# Shaping a nanobody interface with a ribonuclease P protein

The target was the ribonuclease P protein component from Neorickettsia.

Target sequence: MRLRGVKILSGRTFRYYQCNSFGCRSGSILLLISRGTTVEPVVGFIVTKKVGSAVKRNKVRRKLRGLLPFLVSMKKLLNRAYIFIPSPASVFSDFSAMREDVLSCLERAGRSH

Starting nanobody, numbered sequentially along the chain: DVQLVESGGGLVQPGGSLRLSCAASGDIGSIYNTGWYRQAPGKQRELVATISFLGATLYADSVKGRFTISRDNAKNTVYLQMNSLRPEDTAVYYCNAQAANWWDTDRDYWGQGTLVTVSS

Modelled complex:
């Protein structure tokens, strides 16, 4: 499955990258980034029940997915796997705050890896 | 900071079983991955098994089907159940935790290691 040309993680690949990635945390976002390269950028989202009700989880999920067009247009995604994992506090983050947290993680990862 | 305390190593005969434990304390909420590595004399440290904070697991091919990693969230403890042990499993086993916080780069934390010897 693809969203705005970005492949979405599924199945065993998703479990693999949970266990074999670098982590970066900013605000209400944990971002896992694969240690190795992929053929193309691949993204996944994990919004657990600890975030809240189904309505709250879907709201957070939509905000995260809404970042993809911006990240693609600004060429912020390399040929790696990225897993976005919001904390319960993300329910209270507006889109702009969430964007800044994701950008912070991507910038720090670029400097270190 | 995260502190890791390992236990459960020892001497066991081929075909036997052993259970390793790794208890985590300190800033445990920052941990996103915990696992076991091992190092035999003259060899590089190698991954054995990992478990994510969400329960996803990954195993080295050499231990699949024989070893099981699990987590008890109430005790903040990760276990490695080792069955059908072979002489080549002899090594010092290290617990590792990967953690990330808001203002720092991610960090690896290591235990002191526990020796597992598989010998007749």
């Amino acid at each position: 499955m693809r969203l705005r040309g970005v492949k979405i993680l599924s199945g065993r690949t998703f479990r693999y990258y949970q266990c074999n990635s670098f982590g970066c945390r900013s605000g209400s976002i944990l971002l896992l980034i694969s240690r190795g390269t992929t053929v193309e950028p691949v993204v996944g989202f994990i919004v657990t029940k600890k975030v809240g009700s189904a309505v709250k989880r879907n709201k957070v999920r939509r905000k995260l997915r809404g970042l993809l067009p911006f990240l693609v247009s600004m060429k912020k995604l390399l040929n790696r796997a990225y897993i976005f994992i919001p904390s319960p506090a993300s329910v209270f983050s507006d889109f702009s705050a969430m964007r800044e947290d994701v950008l912070s993680c991507l910038e720090r990862a670029g400097r270190s890896h | 900071d995260v502190q890791l305390v390992e236990s459960g190593g020892g001497l066991v005969q081929p075909g036997g079983s052993l259970r390793l434990s790794c208890a985590a304390s300190g800033d445990i909420g920052s941990i996103y991955n915990t696992g076991w590595y091992r190092q035999a004399p003259g060899k590089q440290r190698e991954l054995v098994a990992t478990i994510s904070f969400l329960g996803a697991t990954l195993y080295a091919d050499s231990v699949k089907g024989r070893f099981t990693i699990s987590r008890d969230n109430a005790k903040n403890t990760v276990y490695l159940q080792m069955n059908s042990l072979r002489p080549e499993d002899t090594a010092v086993y290290y617990c590792n935790a990967q953690a990330a916080n808001w203002w720092d780069t991610d960090r690896d934390y290591w235990g002191q290691g526990t020796l597992v010897t598989v010998s007749s």

All structures and binding outcomes here were computed, not measured.

## CDR2 against the target's helix and strands

Trial 1 made the change F53Y, and predicted affinity went down. The binder's F53 had rested on the target's strand residues L30 and I85, whereas the variant could not be placed reliably. A hydroxyl may have been unwelcome on this nonpolar patch. The starting design remained the incumbent.

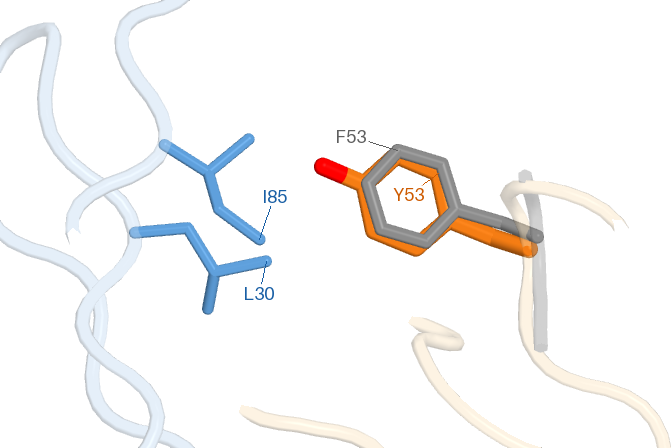
F53Y beside target L30 and I85, with the old side chain gray, the new one orange and target residues blue. Each close-up shows one of several predicted models, with close polar atoms joined by dashes; some don't hold up in repeat predictions, and the text doesn't count them.

Trial 2 combined S30I, F53Y and A56T, and the outcome was a predicted loss of binding. The binder's S30 had only grazed target R25, while A56 had lain against helix residues R15 and Q18. No dependable complex emerged. Since F53Y was unfavorable alone, the other changes could not be judged, and none was kept.

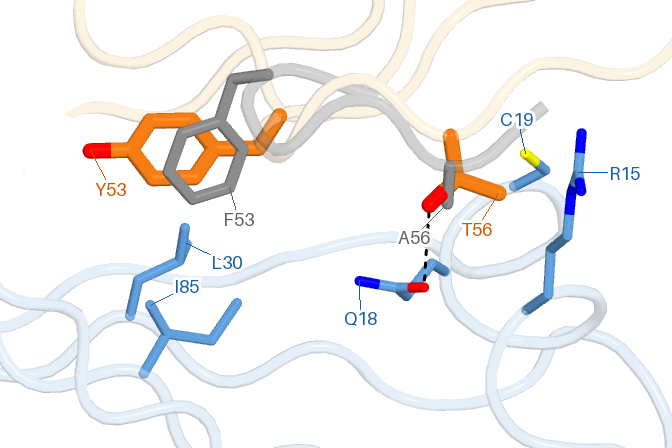
A56T and F53Y with target R15, Q18, C19, L30 and I85.

In trial 3, S52T seemed to disfavor the modelled complex. The binder's S52 had touched and hydrogen-bonded to target Q18, but with threonine the binding position became uncertain. The extra methyl may have hindered that bond, and serine stayed.

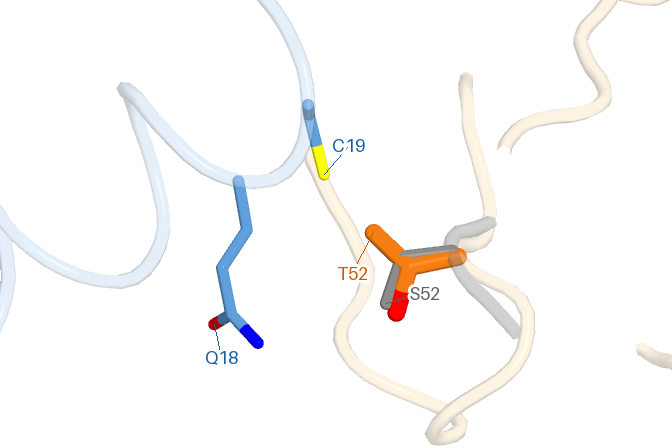
S52T beside target Q18 and C19.

Trial 4 introduced T50Y, L54I and T57P, and computed affinity fell. The binder's L54 had leaned on target I46 and T48, while T50 and T57 only brushed C19. Added bulk, altered branching or proline's backbone constraint could each have mattered, but there was no trustworthy arrangement to inspect. All were discarded.

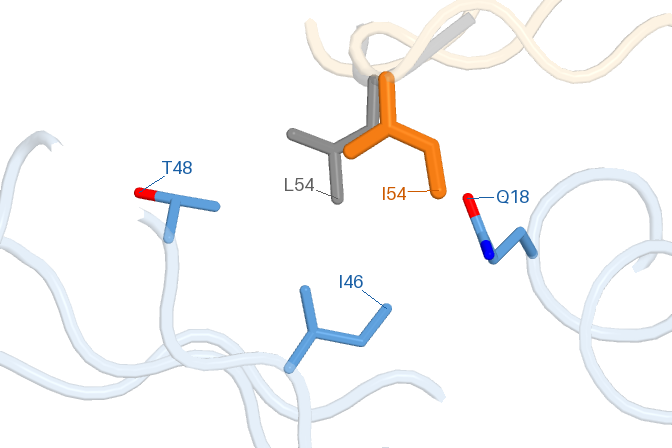
L54I, with the variant laid onto the earlier design's pose, near target Q18, I46 and T48.

## CDR1 and CDR3 around the target's sheet

The outcome of N33L in trial 5 was a predicted gain in binding, making it the incumbent. The binder's N33 had touched target C19 and hydrogen-bonded to its backbone. Leucine kept only the packing, which plausibly suited the fairly nonpolar cysteine. Elsewhere, the binder's Q98 gained a hydrogen bond and D106 a salt bridge, both with target R35, so the benefit may have been partly indirect.

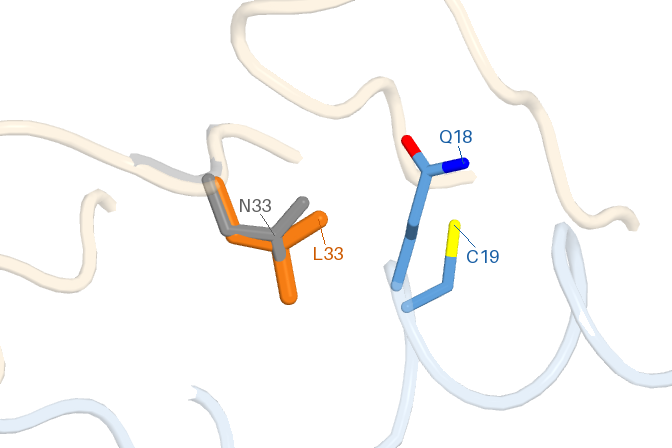
N33L beside target Q18 and C19.

In trial 6, W102D appeared to favor the predicted complex and was carried forward. Tryptophan had covered target S26 and G27. Aspartate gave up that packing but retained the backbone hydrogen bond to target R108, while the binder's D106 lost a bond to target H113. These losses did not explain the gain, although a small acid may have suited the arginine-rich surroundings.

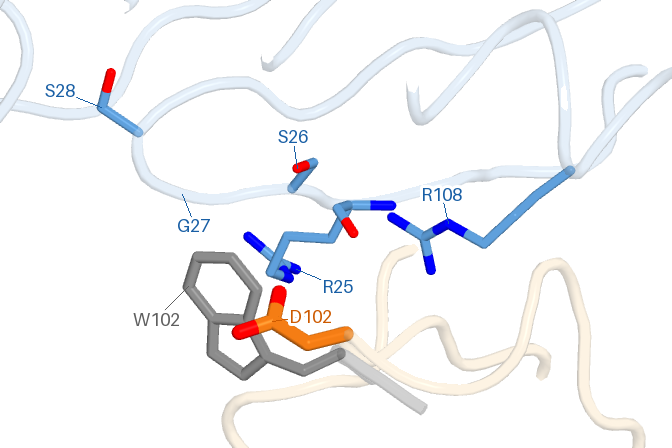
W102D among target R25, S26, G27, S28 and R108.

Trial 7 tested L33F, and predicted affinity dropped sharply. Leucine had fitted against target C19, whereas phenylalanine left no credible docking arrangement. The rigid ring was perhaps too bulky to fit comfortably, and leucine stayed.

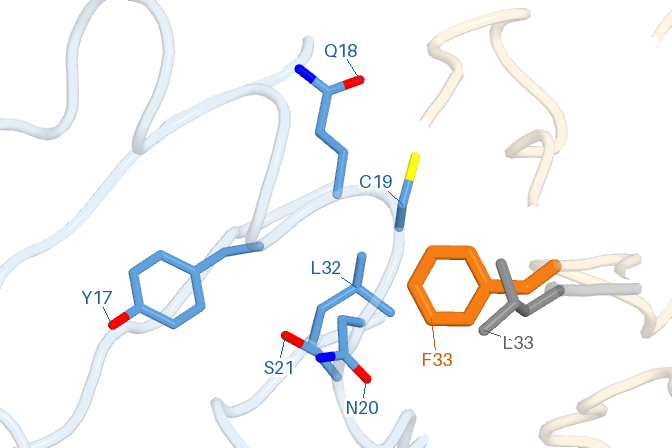
L33F near target Y17, Q18, C19, N20, S21 and L32.

Trial 8 brought Y32F, N101F and D106E, with a gain in computed binding, and all entered the incumbent. The binder's F32 lost tyrosine's hydrogen bond to the target's G23 backbone but still covered target F22, G23 and L32. E106 now bonded to that backbone, perhaps through its longer reach, while keeping the F22 contact and R35 salt bridge. Position 101 kept its backbone bond to target R108. The binder's D102 gained contacts with target S26 and G27, and T105 lost those with F22 and S112. No single change could be credited.

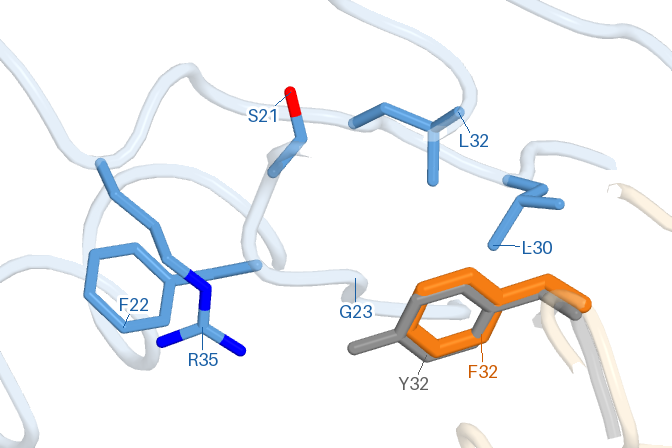
Y32F with target S21, F22, G23, L30, L32 and R35.

## CDR3 near the target's R25 and R108

In trial 9, D104E seemed to leave the modelled association unaffected and was not adopted. Either acid bonded to target R108 through its backbone, which probably made side-chain length unimportant. The binder's T105 regained its bond to target S112, while D102 slipped off S26.

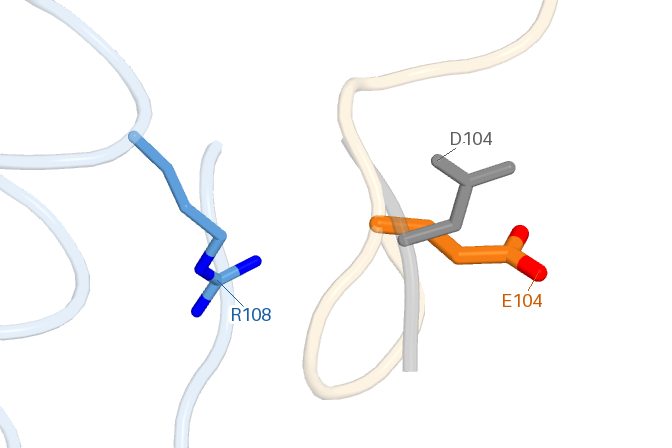
D104E beside target R108.

Trial 10 made the change W103G, and predicted affinity went up, giving a new incumbent. Tryptophan had scarcely reached target R108, whereas glycine formed a backbone-to-backbone hydrogen bond with the target's strand residue R25. Removing the side chain probably let the loop bend toward that strand.

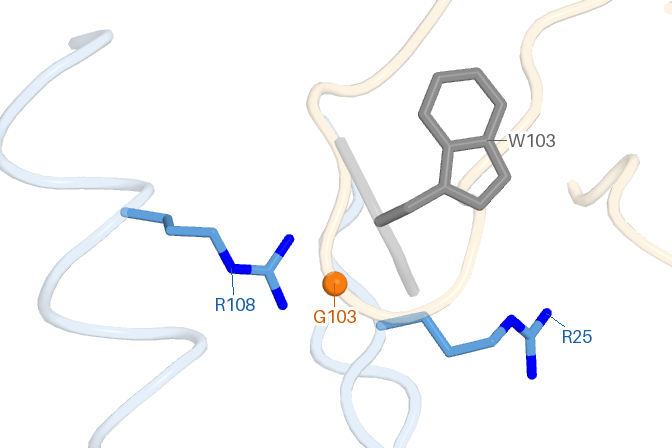
W103G with target R25 and R108.

## Contacts across the binder's loops

The outcome of F32R, L33I and S52T in trial 11 was a large predicted loss of binding, and none was kept. The binder's R32 preserved the packing, reached target L30 and hydrogen-bonded to S21, but placed a positive charge near target R35. The binder's E106 lost its salt bridge to that arginine. I33 still touched target C19, while T52 lacked serine's bond to Q18. Charge repulsion was a plausible contributor, though S52T had also been unfavorable alone.

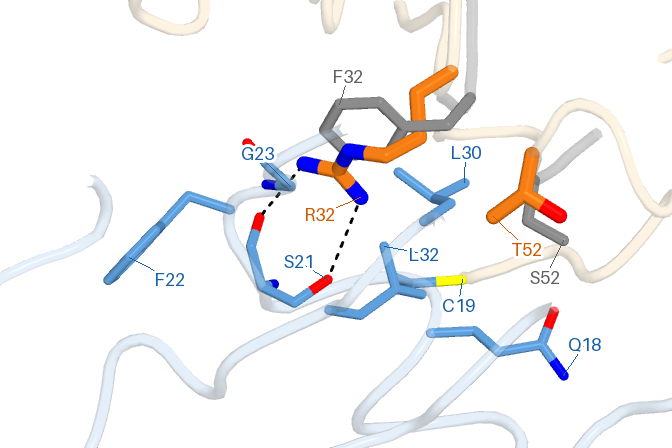
F32R and S52T with target Q18, C19, S21, F22, G23, L30 and L32.

In trial 12, D102Y appeared to disfavor the computed complex, so aspartate stayed. Tyrosine lay over target S26 and G27 but lost the hydrogen bond to the G27 backbone. The binder's T105 regained contacts, yet its D104 and E106 lost bonds to target R108 and G23, and L58 left Y16. Together with trial 6, this suggested that a large aromatic suited position 102 less well than a small acid.

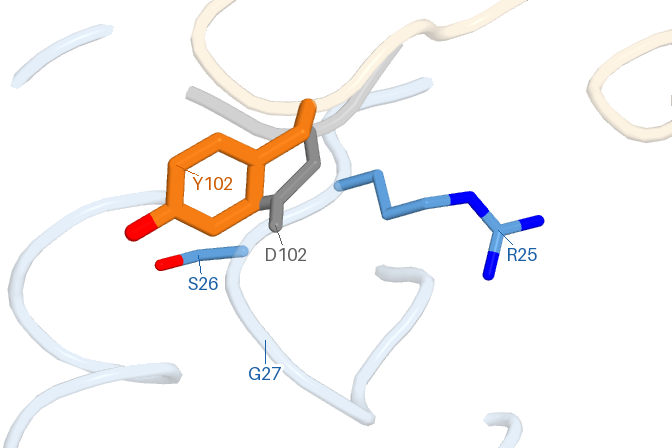
D102Y near target R25, S26 and G27.

Trial 13 combined Q98L, D104E and D108S, and predicted affinity rose, making this the incumbent. L98 gave up glutamine's hydrogen bond to target R35, and the binder's position 108 had no lasting target contact before or after. The E104 backbone switched from target R108 to the R25 backbone. The binder's G103 and T105 engaged target R108, and E106 added a backbone-to-backbone bond with G23, although F32 left F22. D104E alone had been neutral in an earlier design, so the gain may have reflected the loop resettling under the combined changes.

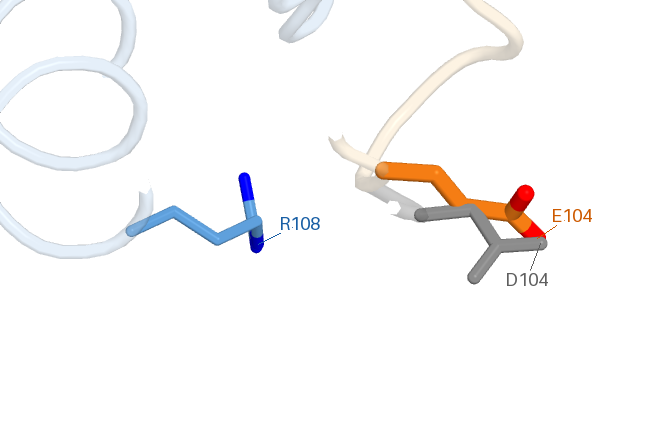
D104E beside target R108.

The outcome of F101Y in trial 14 was no real change in predicted binding. Both rings only skimmed target R25, so the hydroxyl presumably had little to act on. The incumbent kept phenylalanine.

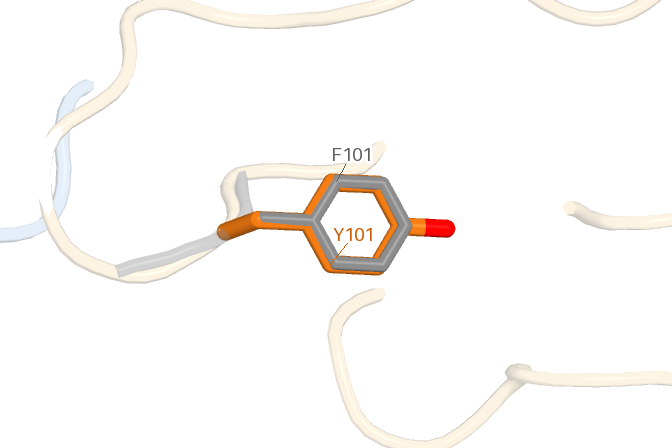
F101Y, with no target residue close enough to be drawn.

In trial 15, L33F, T50R and D102S seemed to disfavor the modelled complex strongly and were dropped. The binder's F33 did touch target C19 here, and S102 preserved the bond to the G27 backbone. R50 packed against target C19 and hydrogen-bonded to its backbone and to N20, while the binder's L54 left Q18. The contacts hardly explained so large a loss. L33F, already very unfavorable alone, was a suspect, as was adding positive charge against a basic target.

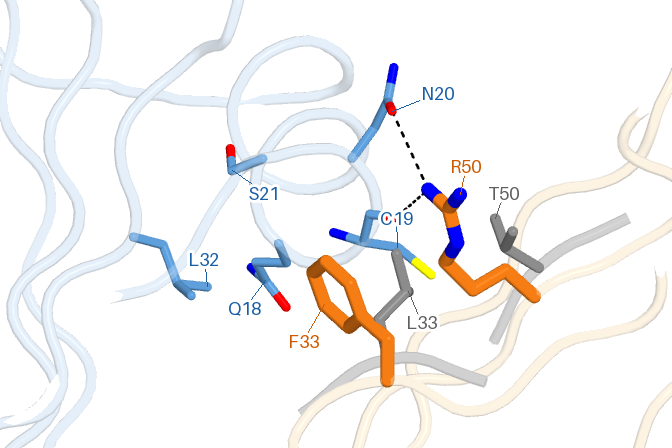
L33F and T50R with target Q18, C19, N20, S21 and L32.

Trial 16 tested A56N, and computed affinity went down. Alanine had nestled against target R15 and Q18. Asparagine still touched R15 and hydrogen-bonded to Q18, but the binder's S52 lost its own bond to Q18, and L54 lost contact with it. The new bond apparently displaced a better arrangement, so alanine stayed.

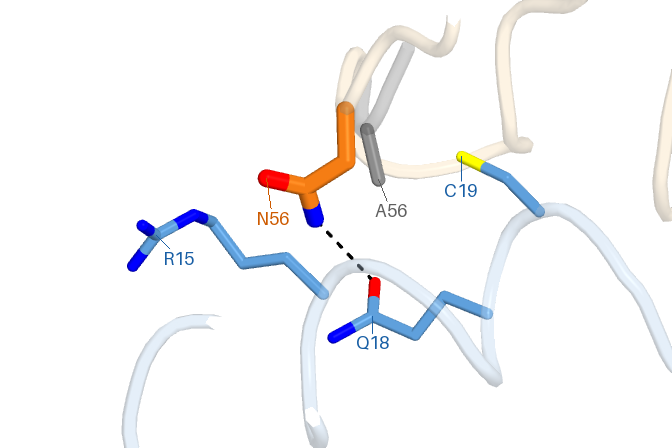
A56N beside target R15, Q18 and C19.

## What this target wants from a binder

The best design came from trial 13 and carried Y32F, N33L, Q98L, N101F, W102D, W103G, D104E, D106E and D108S. It was predicted to bind far better than the start, with a confidently modelled interface.

Final sequence: DVQLVESGGGLVQPGGSLRLSCAASGDIGSIFLTGWYRQAPGKQRELVATISFLGATLYADSVKGRFTISRDNAKNTVYLQMNSLRPEDTAVYYCNALAAFDGETERSYWGQGTLVTVSS

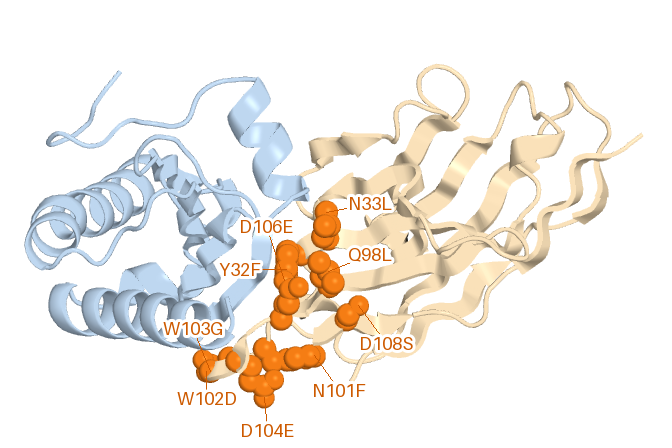
The whole final complex, with the target pale blue, the binder pale orange and side chains differing from the start as orange spheres.

The predictions favored keeping CDR2 intact. Against the target's helix, they preferred serine at binder position 52 to bond with Q18 and a small alanine at 56, with L58 covering target Y16 and C19. The binder's nonpolar F53 lay on target L30 and I85, and L54 on Q18 and I46. In CDR1, they favored leucine at 33 against target C19 and an uncharged ring at 32 over target G23 and L32.

In CDR3, they favored backbone hydrogen bonds from binder positions 100, 103, 104 and 106 along the target's strand at G23 and R25, with T105 resting on C24 and R108. The preferred residues were a small acid at 102, glycine at 103 and an acid at 106 paired with target R35. Positions 101 and 104 tolerated conservative changes.

The predictions argued against large aromatics at binder positions 33, 102 and 103, tyrosine at 53, threonine at 52 and asparagine at 56. Less certainly, they discouraged arginine at 32 or 50, each tested only alongside other changes.